# Nanobody design against a bacterial DUF4242 domain-containing protein

Target, a DUF4242 domain-containing protein: MHRYMVVRTFPAGALAGLDAAGKKAVNKCNSTHNVKWVYSYANADKTKTFCIYEGPNEQAIRDAAASNKIPVDDIIEIPVVLKPK

Starting nanobody (numbered sequentially, not by an antibody scheme): EVQLLESGGGLVQPGGSLRLSCAASGRTSSIDAMGWFRQAPGKGREFVATISLSDGKTYYGDSVKGRFTISRDNSKNTAYLQMNSLRAEDTAVYYCAALEDTPHPTFFVFNMDYWGQGTQVTVSS

Predicted starting complex, target first:
């Protein structure tokens, strides 16, 4: 399992409907690809997201996004952690 | 392949109403949802509304909730957007979009498979 950051761009308001049921569906879909959603960060209006995933390889991350119908701008493997202390 | 054809755009005064139509043609049997997005000059695309073709659930952007209504005609593969209480900030090109083969019954997926060419809505006194 490797760590990836996925950059995504959404229309304004597109994430307003993402509720608990929607997140559960995303997580179930990701699990069929051996992909785990860990965290996401977004800008203030939620039009740009930076999503952290664990998965076996980049293609699995890309396949999970395609199955979920969620956009992908970039996928970057981020195996190194830099801590302030 | 699916084609989407919007109609019903035009010029309208503030407080007025307009109804947009989107007719889907081609291989429409796999379409699971239809929706409307808009783009004003100098702005990014904004989500307006979606409707599930399987269960009829609807979702609206916060800026249009209570004023706009999305509906469908199952026999014609047509989605409608009734726009009431129009404001100057509703001025935009409105795009119909369709989603096929979604794994989700809910409408949080925003990578639509097909897009229309757009219809202009202008709200001006």
């Amino acid at each position: 399992m490797h760590r990836y950051m996925v950059v995504r761009t959404f229309p304004a308001g597109a994430l307003a409907g993402l509720d608990a049921a929607g997140k559960k569906a995303v997580n179930k879909c990701n699990s069929t690809h051996n992909v785990k959603w860990v965290y996401s960060y977004a800008n203030a209006d939620k039009t740009k997201t930076f999503c952290i995933y664990e998965g076996p390889n980049e293609q699995a991350i890309r396949d999970a996004a395609a199955s979920n119908k969620i956009p992908v701008d970039d996928i970057i493997e981020i195996p190194v952690v830099l801590k302030p202390k | 392949e699916v084609q989407l054809l919007e109609s019903g755009g035009g010029l309208v005064q503030p407080g007025g109403s307009l109804r947009l139509s989107c007719a889907a043609s081609g291989r429409t049997s796999s379409i699971d949802a239809m929706g409307w997005f808009r783009q004003a000059p100098g702005k990014g695309r904004e989500f307006v509304a979606t409707i599930s073709l399987s269960d009829g659930k609807t979702y609206y952007g916060d800026s249009v909730k209570g004023r706009f209504t999305i509906s469908r005609d199952n026999s014609k593969n047509t989605a409608y957007l009734q726009m009431n209480s129009l404001r100057a900030e509703d001025t935009a090109v409105y795009y119909c979009a369709a989603l096929e083969d979604t794994p989700h019954p809910t409408f949080f997926v925003f990578n639509m498979d097909y897009w229309g060419q757009g219809t202009q809505v202008t709200v001006s006194s």

All structures and outcomes below were computed predictions, and nothing was measured in a lab.

## CDR3 along target K69 to P71

Trial 1 swapped the binder's L to P at position 99, F to L at 108 and N to G at 111. The variant was expected to bind less tightly than the starting design, which remained the working design. Binder L99 had rested on target K69, F108 on target L18 and G22, and N111 on target K69, I70 and P71. The variant could not be placed reliably, so lost packing was only a possible cause.

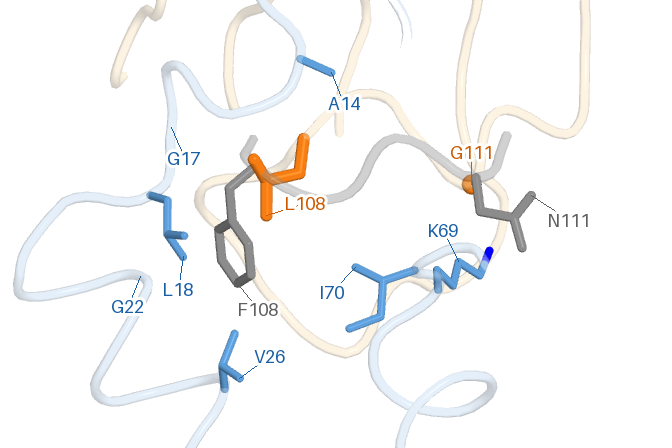
F to L at 108 and N to G at 111 near target L18, G22, K69 and I70, with old side chains gray, new ones orange and target residues blue. In every panel, a dashed line is a polar contact in that particular model; the discussion ignores those that don't recur across predictions.

Trial 2 evaluated E to Q at position 100, D to S at 101 and V to A at 109, and gave a looser predicted binder. Binder E100 had made a backbone hydrogen bond to target K69, which V109 lay against and D101 grazed. No dependable pose emerged, but removing acidic groups near a lysine may have cost some attraction.

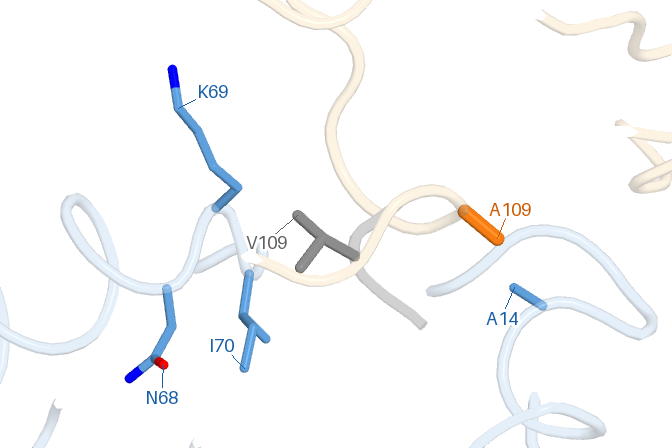
V to A at 109, laid onto the earlier pose, near target A14 and K69.

In trial 3, Y to I at position 59, V to L at 109 and N to P at 111 likely favored complex formation by a large margin, and the variant became the working design. In CDR2, I59 reached target A16 and G17, whereas the tyrosine had made no steady contact. Binder residue 109 moved from target K69 to A14, where it packed and formed a hydrogen bond between backbones. Binder P111 kept target I70 and P71 but left K69.

Elsewhere, binder K57 gained a salt bridge to target D19, while binder R45 lost its backbone bond to target A12. Proline restricts the backbone and may have set CDR3 up to pair with the target's loop, although no swap could be credited alone.

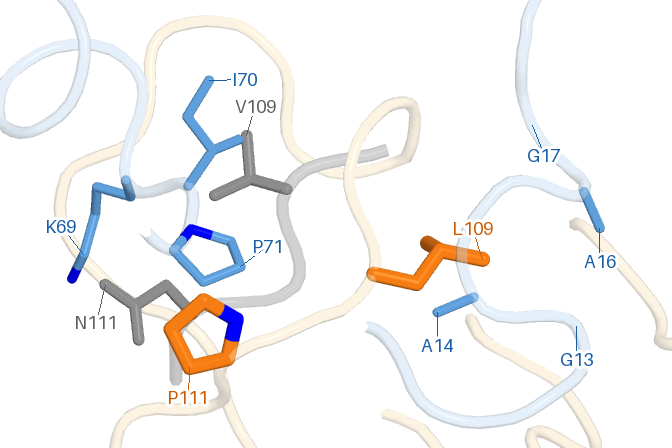
N to P at 111 and V to L at 109, with target A14, K69, I70 and P71.

## The target loop from A14 to D19

Trial 4 swapped I to L at position 59, D to V at 101 and L to Q at 109. The variant was expected to bind far less tightly than the working design, and its placement was uncertain. Binder I59 and L109 had covered target A14, A16 and G17. Polar glutamine may have suited these small nonpolar residues poorly, but its effect was not isolated.

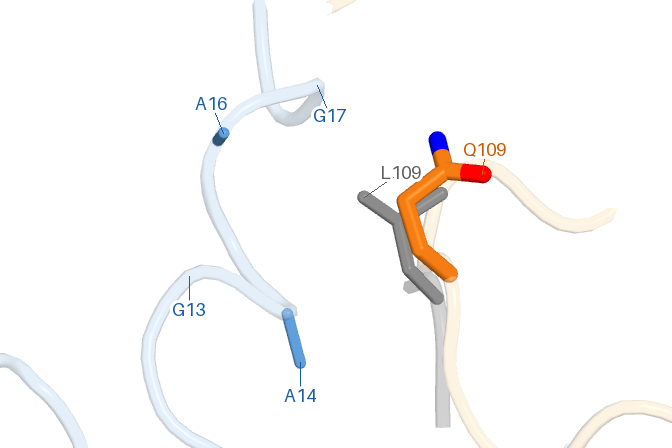
L to Q at 109, with target G13, A14, A16 and G17.

Trial 5 tested I to Y at position 59, T to A at 102 and L to V at 109, and the result was a looser predicted binder. Binder Y59 touched target G17 but not A16, and A102 lost a faint contact with target N68 and K69. Binder V109 stayed against target A14 without the backbone bond, and H104 lost target V26. The two reversions appeared to undo part of the hold on the loop.

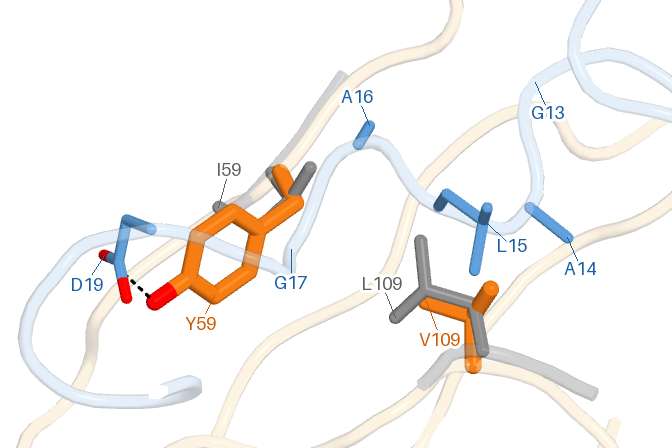
L to V at 109 and I to Y at 59, with target A14, A16 and G17.

In trial 6, D to N at position 101, T to A at 102 and L to V at 109 likely disfavored complex formation. Binder V109 left target A14 for K69, while N101 only brushed that lysine, as the aspartate had. Binder H104 again lost target V26. Since I59 was intact, the swaps shared with trial 5, at 102 and 109, were the plausible causes.

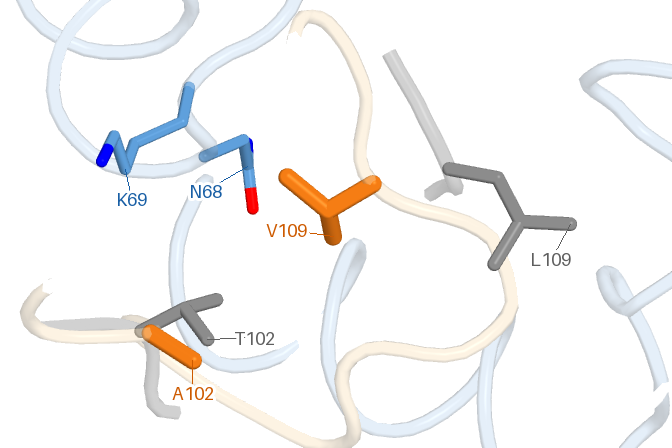
L to V at 109 and T to A at 102 near target N68 and K69, with the old binder laid onto the new pose.

Trial 7 swapped S to G at position 52, T to Q at 106 and F to V at 107. The variant was expected to bind more tightly and became the working design. Binder F107 had spread over target L18, D19, G22, K23 and V26. The valine kept only L18 and G22 but added a backbone hydrogen bond to L18, perhaps because a smaller side chain let the main chains approach. Binder R45 also regained its bond to target A12. Binder position 52 still had no steady contact and 106 still grazed target G17, though indirect contributions remained possible.

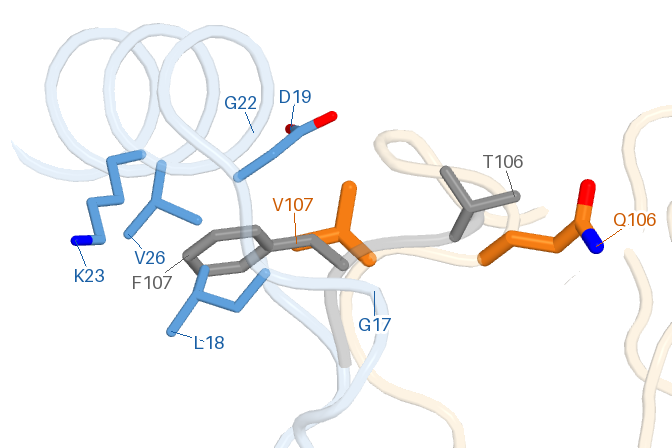
F to V at 107 and T to Q at 106, with target G17, L18, G22 and V26.

## The patch at target F10 and P11

Trial 8 evaluated V to T at position 107, F to L at 110 and D to E at 113, and gave a far looser predicted binder. Binder T107 kept its packing but lost the backbone bond to target L18. Binder L110 held target P11 but no longer reached F10, while E113 preserved the salt bridge to target K69. The missing bond and the lost contact between aromatic residues were both reasonable suspects.

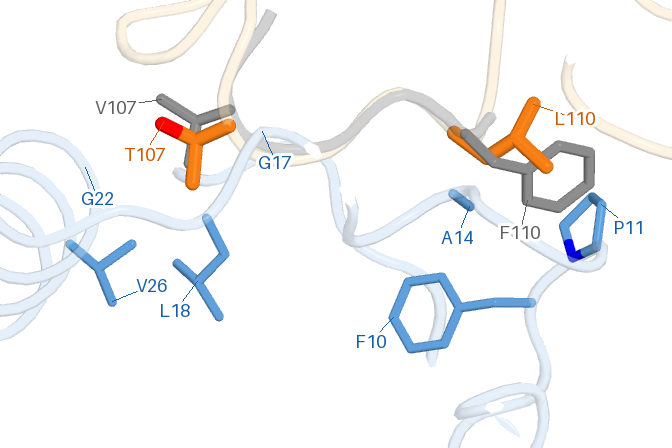
V to T at 107 and F to L at 110, with target F10, P11, L18 and G22.

In trial 9, E to D at position 100, L to V at 109 and F to Y at 110 likely disfavored complex formation strongly. Binder D100 traded a backbone bond for a salt bridge with target K69, and Y110 kept target F10 and P11. However, V109 lost the backbone bond to target A14, and H104 shifted from target A25 and N68 toward K69. The new charge pair apparently did not offset the other changes.

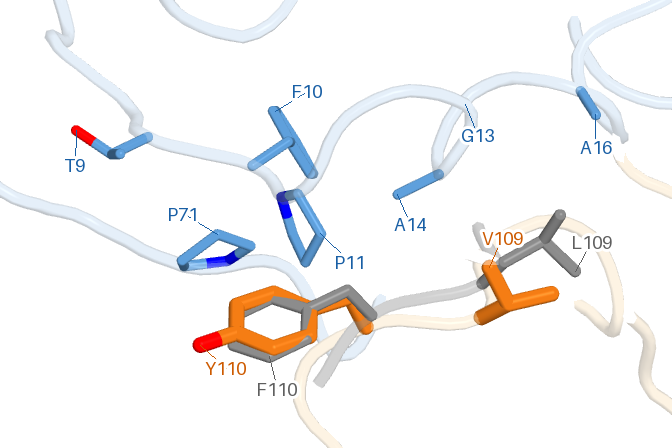
F to Y at 110 and L to V at 109, with target F10, P11 and A14.

## The CDR3 prolines

Trial 10 swapped only P to G at position 105. The variant was expected to bind more tightly and was carried forward as the working design. Neither residue touched the target steadily, but binder P103 gained contact with target K69. The contacts explained little; glycine's flexibility may have let CDR3 settle with less strain.

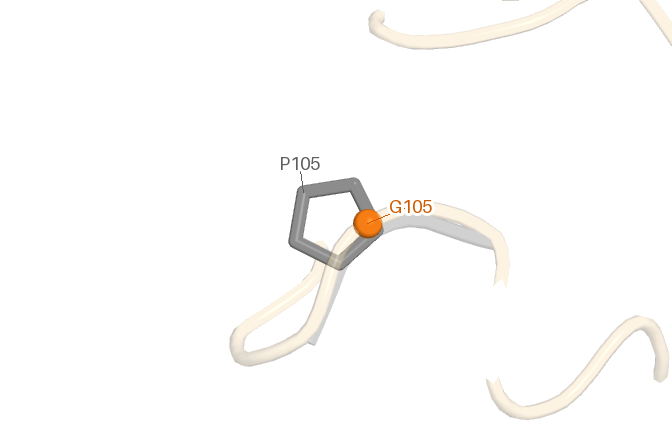
P to G at 105, with no target residue close enough to be drawn.

Trial 11 tested P to I at position 111 alone, and the result was a far looser predicted binder. The proline had rested on target I70, while isoleucine reached K69 and P71 as well. Further along CDR3, however, P103 lost target N68 and K69, and H104 lost target V26. This suggested that the loop shape set by proline mattered more than added local packing.

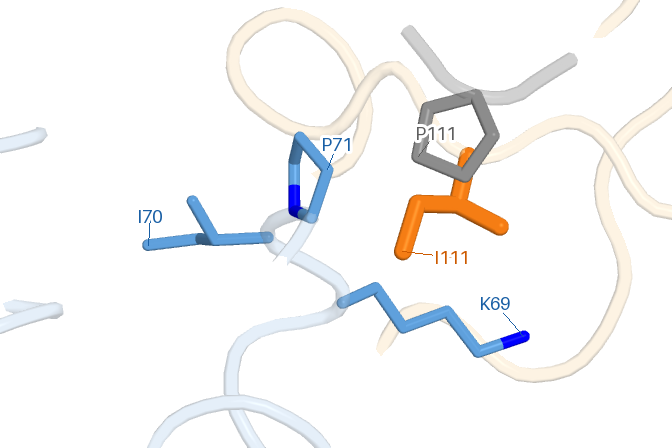
P to I at 111, with target K69, I70 and P71.

## Binder position 104 and the target helices

Trial 12 swapped I to Y at position 59, H to Q at 104 and V to T at 107. The variant was expected to bind far less tightly than the working design. Binder H104 had nestled against target A25, V26 and N68, hydrogen bonding to N68, while I59 and V107 had held target A16 and L18, respectively. Glutamine can hydrogen bond but lacks a flat ring. Without a trustworthy pose, the cause stayed open.

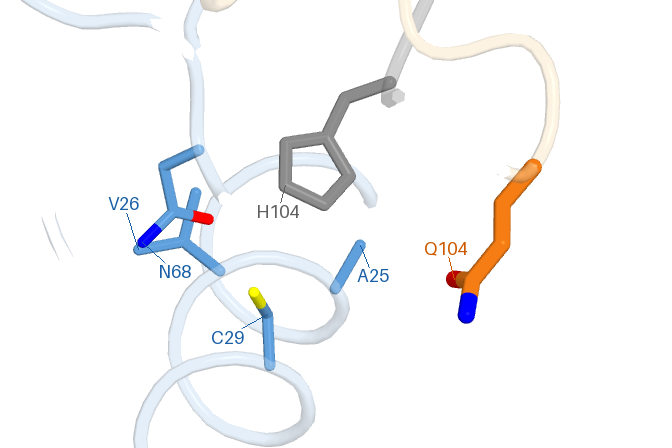
H to Q at 104, laid onto the earlier pose, with target A25, V26, C29 and N68.

In trial 13, the single swap of H to W at position 104 likely disfavored complex formation strongly. Tryptophan gave up target A25, V26 and N68, including the hydrogen bond, and lay against S67 instead. Binder P103 lost target N68 and K69, and V107 lost its backbone bond to target L18. The larger ring probably did not fit between the helices and displaced its neighbors.

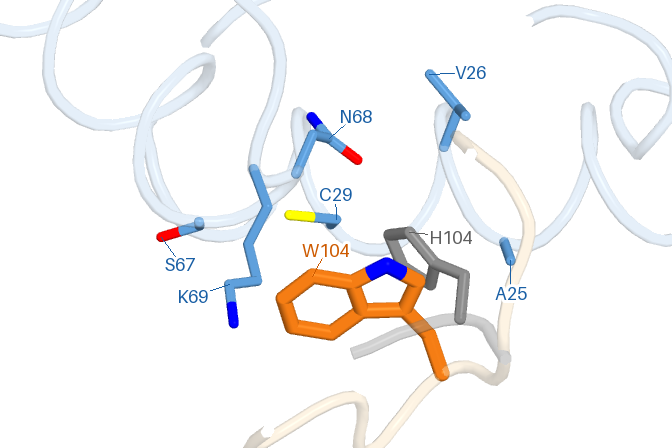
H to W at 104, with target A25, V26, S67 and N68.

## CDR2 and the CDR3 residues near target K69

Trial 14 evaluated I to Y at position 59, E to R at 100 and T to Q at 102, and gave a far looser predicted binder. Binder Y59 kept target A16 and added G17, R100 kept the backbone bond to target K69, and Q102 skimmed that lysine. Binder K57 even gained a salt bridge to target D19. These contacts did not explain the result, though a positive arginine near target K69 may have been repelled.

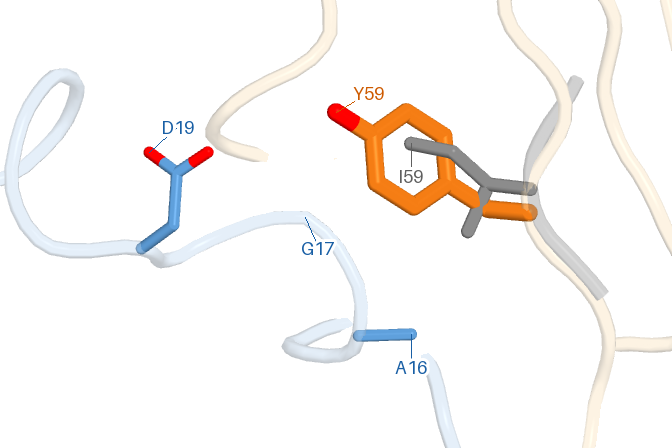
I to Y at 59, with target A16, G17 and D19.

## The nonpolar stretch of CDR3

In trial 15, D to E at position 101, H to Q at 104 and F to T at 110 likely disfavored complex formation by a wide margin. The swaps removed the binder's ring against target A25, V26 and N68, as well as its ring against target F10 and P11. Either loss could have mattered, but the modelled complex was too uncertain to show new contacts.

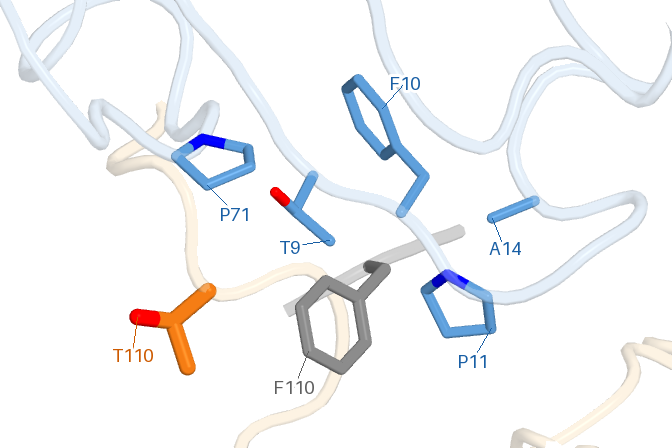
F to T at 110, laid onto the earlier pose, with target T9, F10 and P11.

Trial 16 swapped F to L at position 108, L to I at 109 and F to S at 110. The variant was expected to bind far less tightly and had no reliable placement. Binder F108 had met a hydrophobic cluster of target L15, L18, V26 and I70, with L109 on target A14 and F110 on target F10 and P11. Leucine and a small polar serine probably could not cover what the rings had.

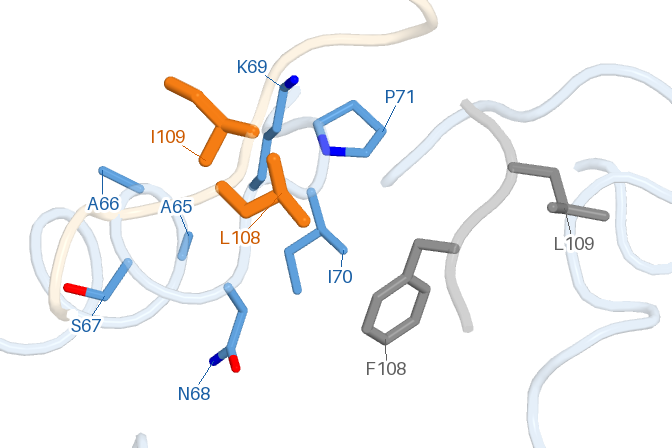
F to L at 108 and L to I at 109, laid onto the earlier pose, near target N68, K69 and I70.

Trial 17 tested V to I at position 107, L to G at 109 and F to I at 110, and the result was a far looser predicted binder. The swaps altered the residues that paired with the backbone of target L18 and A14, and removed the ring beside target F10. Reduced packing and a floppier loop were possible causes, with no firm pose to confirm them.

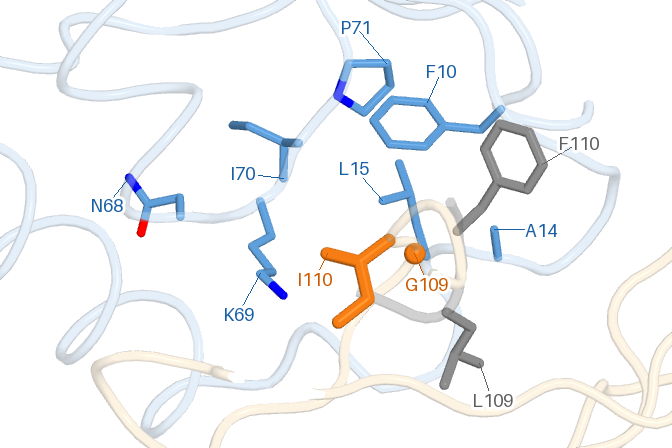
F to I at 110 and L to G at 109, with target F10, A14, L15 and I70.

In trial 18, D to G at position 55, L to V at 109 and P to G at 111 likely disfavored complex formation strongly. Binder position 55 had no steady contact before or after. Binder G111 left target I70 and merely grazed K69, and the backbone bonds from binder 109 and 107 to target A14 and L18 both disappeared. This fitted a shaping role for P111, although valine at 109 had lacked its bond even with the proline present.

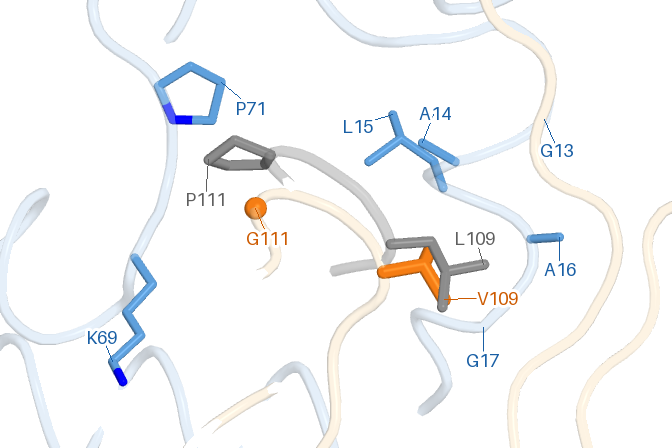
L to V at 109 and P to G at 111, with target A14, K69 and P71.

Trial 19 swapped I to Y at position 59, D to N at 101 and L to F at 109. The variant was expected to bind far less tightly than the working design. Binder F109 kept the bond to target A14 and spread onto A16 and G17, while Y59 shifted from target A16 to G17. Binder H104 lost target V26, and V107 lost its bond to target L18. Two large rings may have crowded the same short stretch of loop.

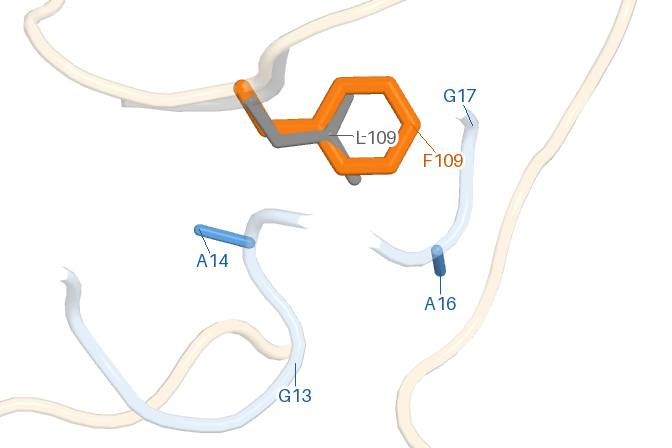
L to F at 109, with target G13, A14, A16 and G17.

## The whole interface

The best design was the one from trial 10, which had a confidently modelled interface and was predicted to bind far more tightly than the start. It carried Y to I at 59, V to L at 109 and N to P at 111 from trial 3; S to G at 52, T to Q at 106 and F to V at 107 from trial 7; and P to G at 105.

Final nanobody: EVQLLESGGGLVQPGGSLRLSCAASGRTSSIDAMGWFRQAPGKGREFVATIGLSDGKTIYGDSVKGRFTISRDNSKNTAYLQMNSLRAEDTAVYYCAALEDTPHGQVFLFPMDYWGQGTQVTVSS

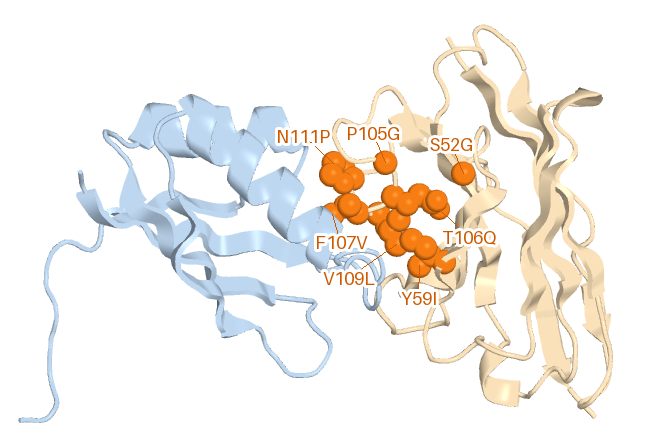
The final complex, with the target pale blue, the binder pale orange and side chains that differ from the start as orange spheres.

The predictions favored a nonpolar CDR3 stretch that paired with the backbone of the target's loop: compact V107 at target L18, and L109 at target A14. Aromatic F108 covered target L15, L18, V26 and I70, and F110 covered target F10 and P11. Around these, aliphatic I59 met target A16, acidic D113 paired with target K69, and E100 made a backbone bond to the same lysine. Evidence for these preferences came from combined swaps. Framework F37, R45 and F47 also held the target's loop but were never varied.

Single swaps gave the clearest guidance. The predictions favored flexible glycine over proline at binder 105, rigid proline over isoleucine at 111, and histidine's small, hydrogen-bonding ring over bulky tryptophan at 104. With less certainty, they argued against tyrosine at 59, a positive charge at 100, and replacing L109 or the phenylalanines on either side of it. Above all, they favored keeping H104 seated against the helices and the backbone bonds to target A14 and L18 intact, since added contacts elsewhere did not make up for losing them.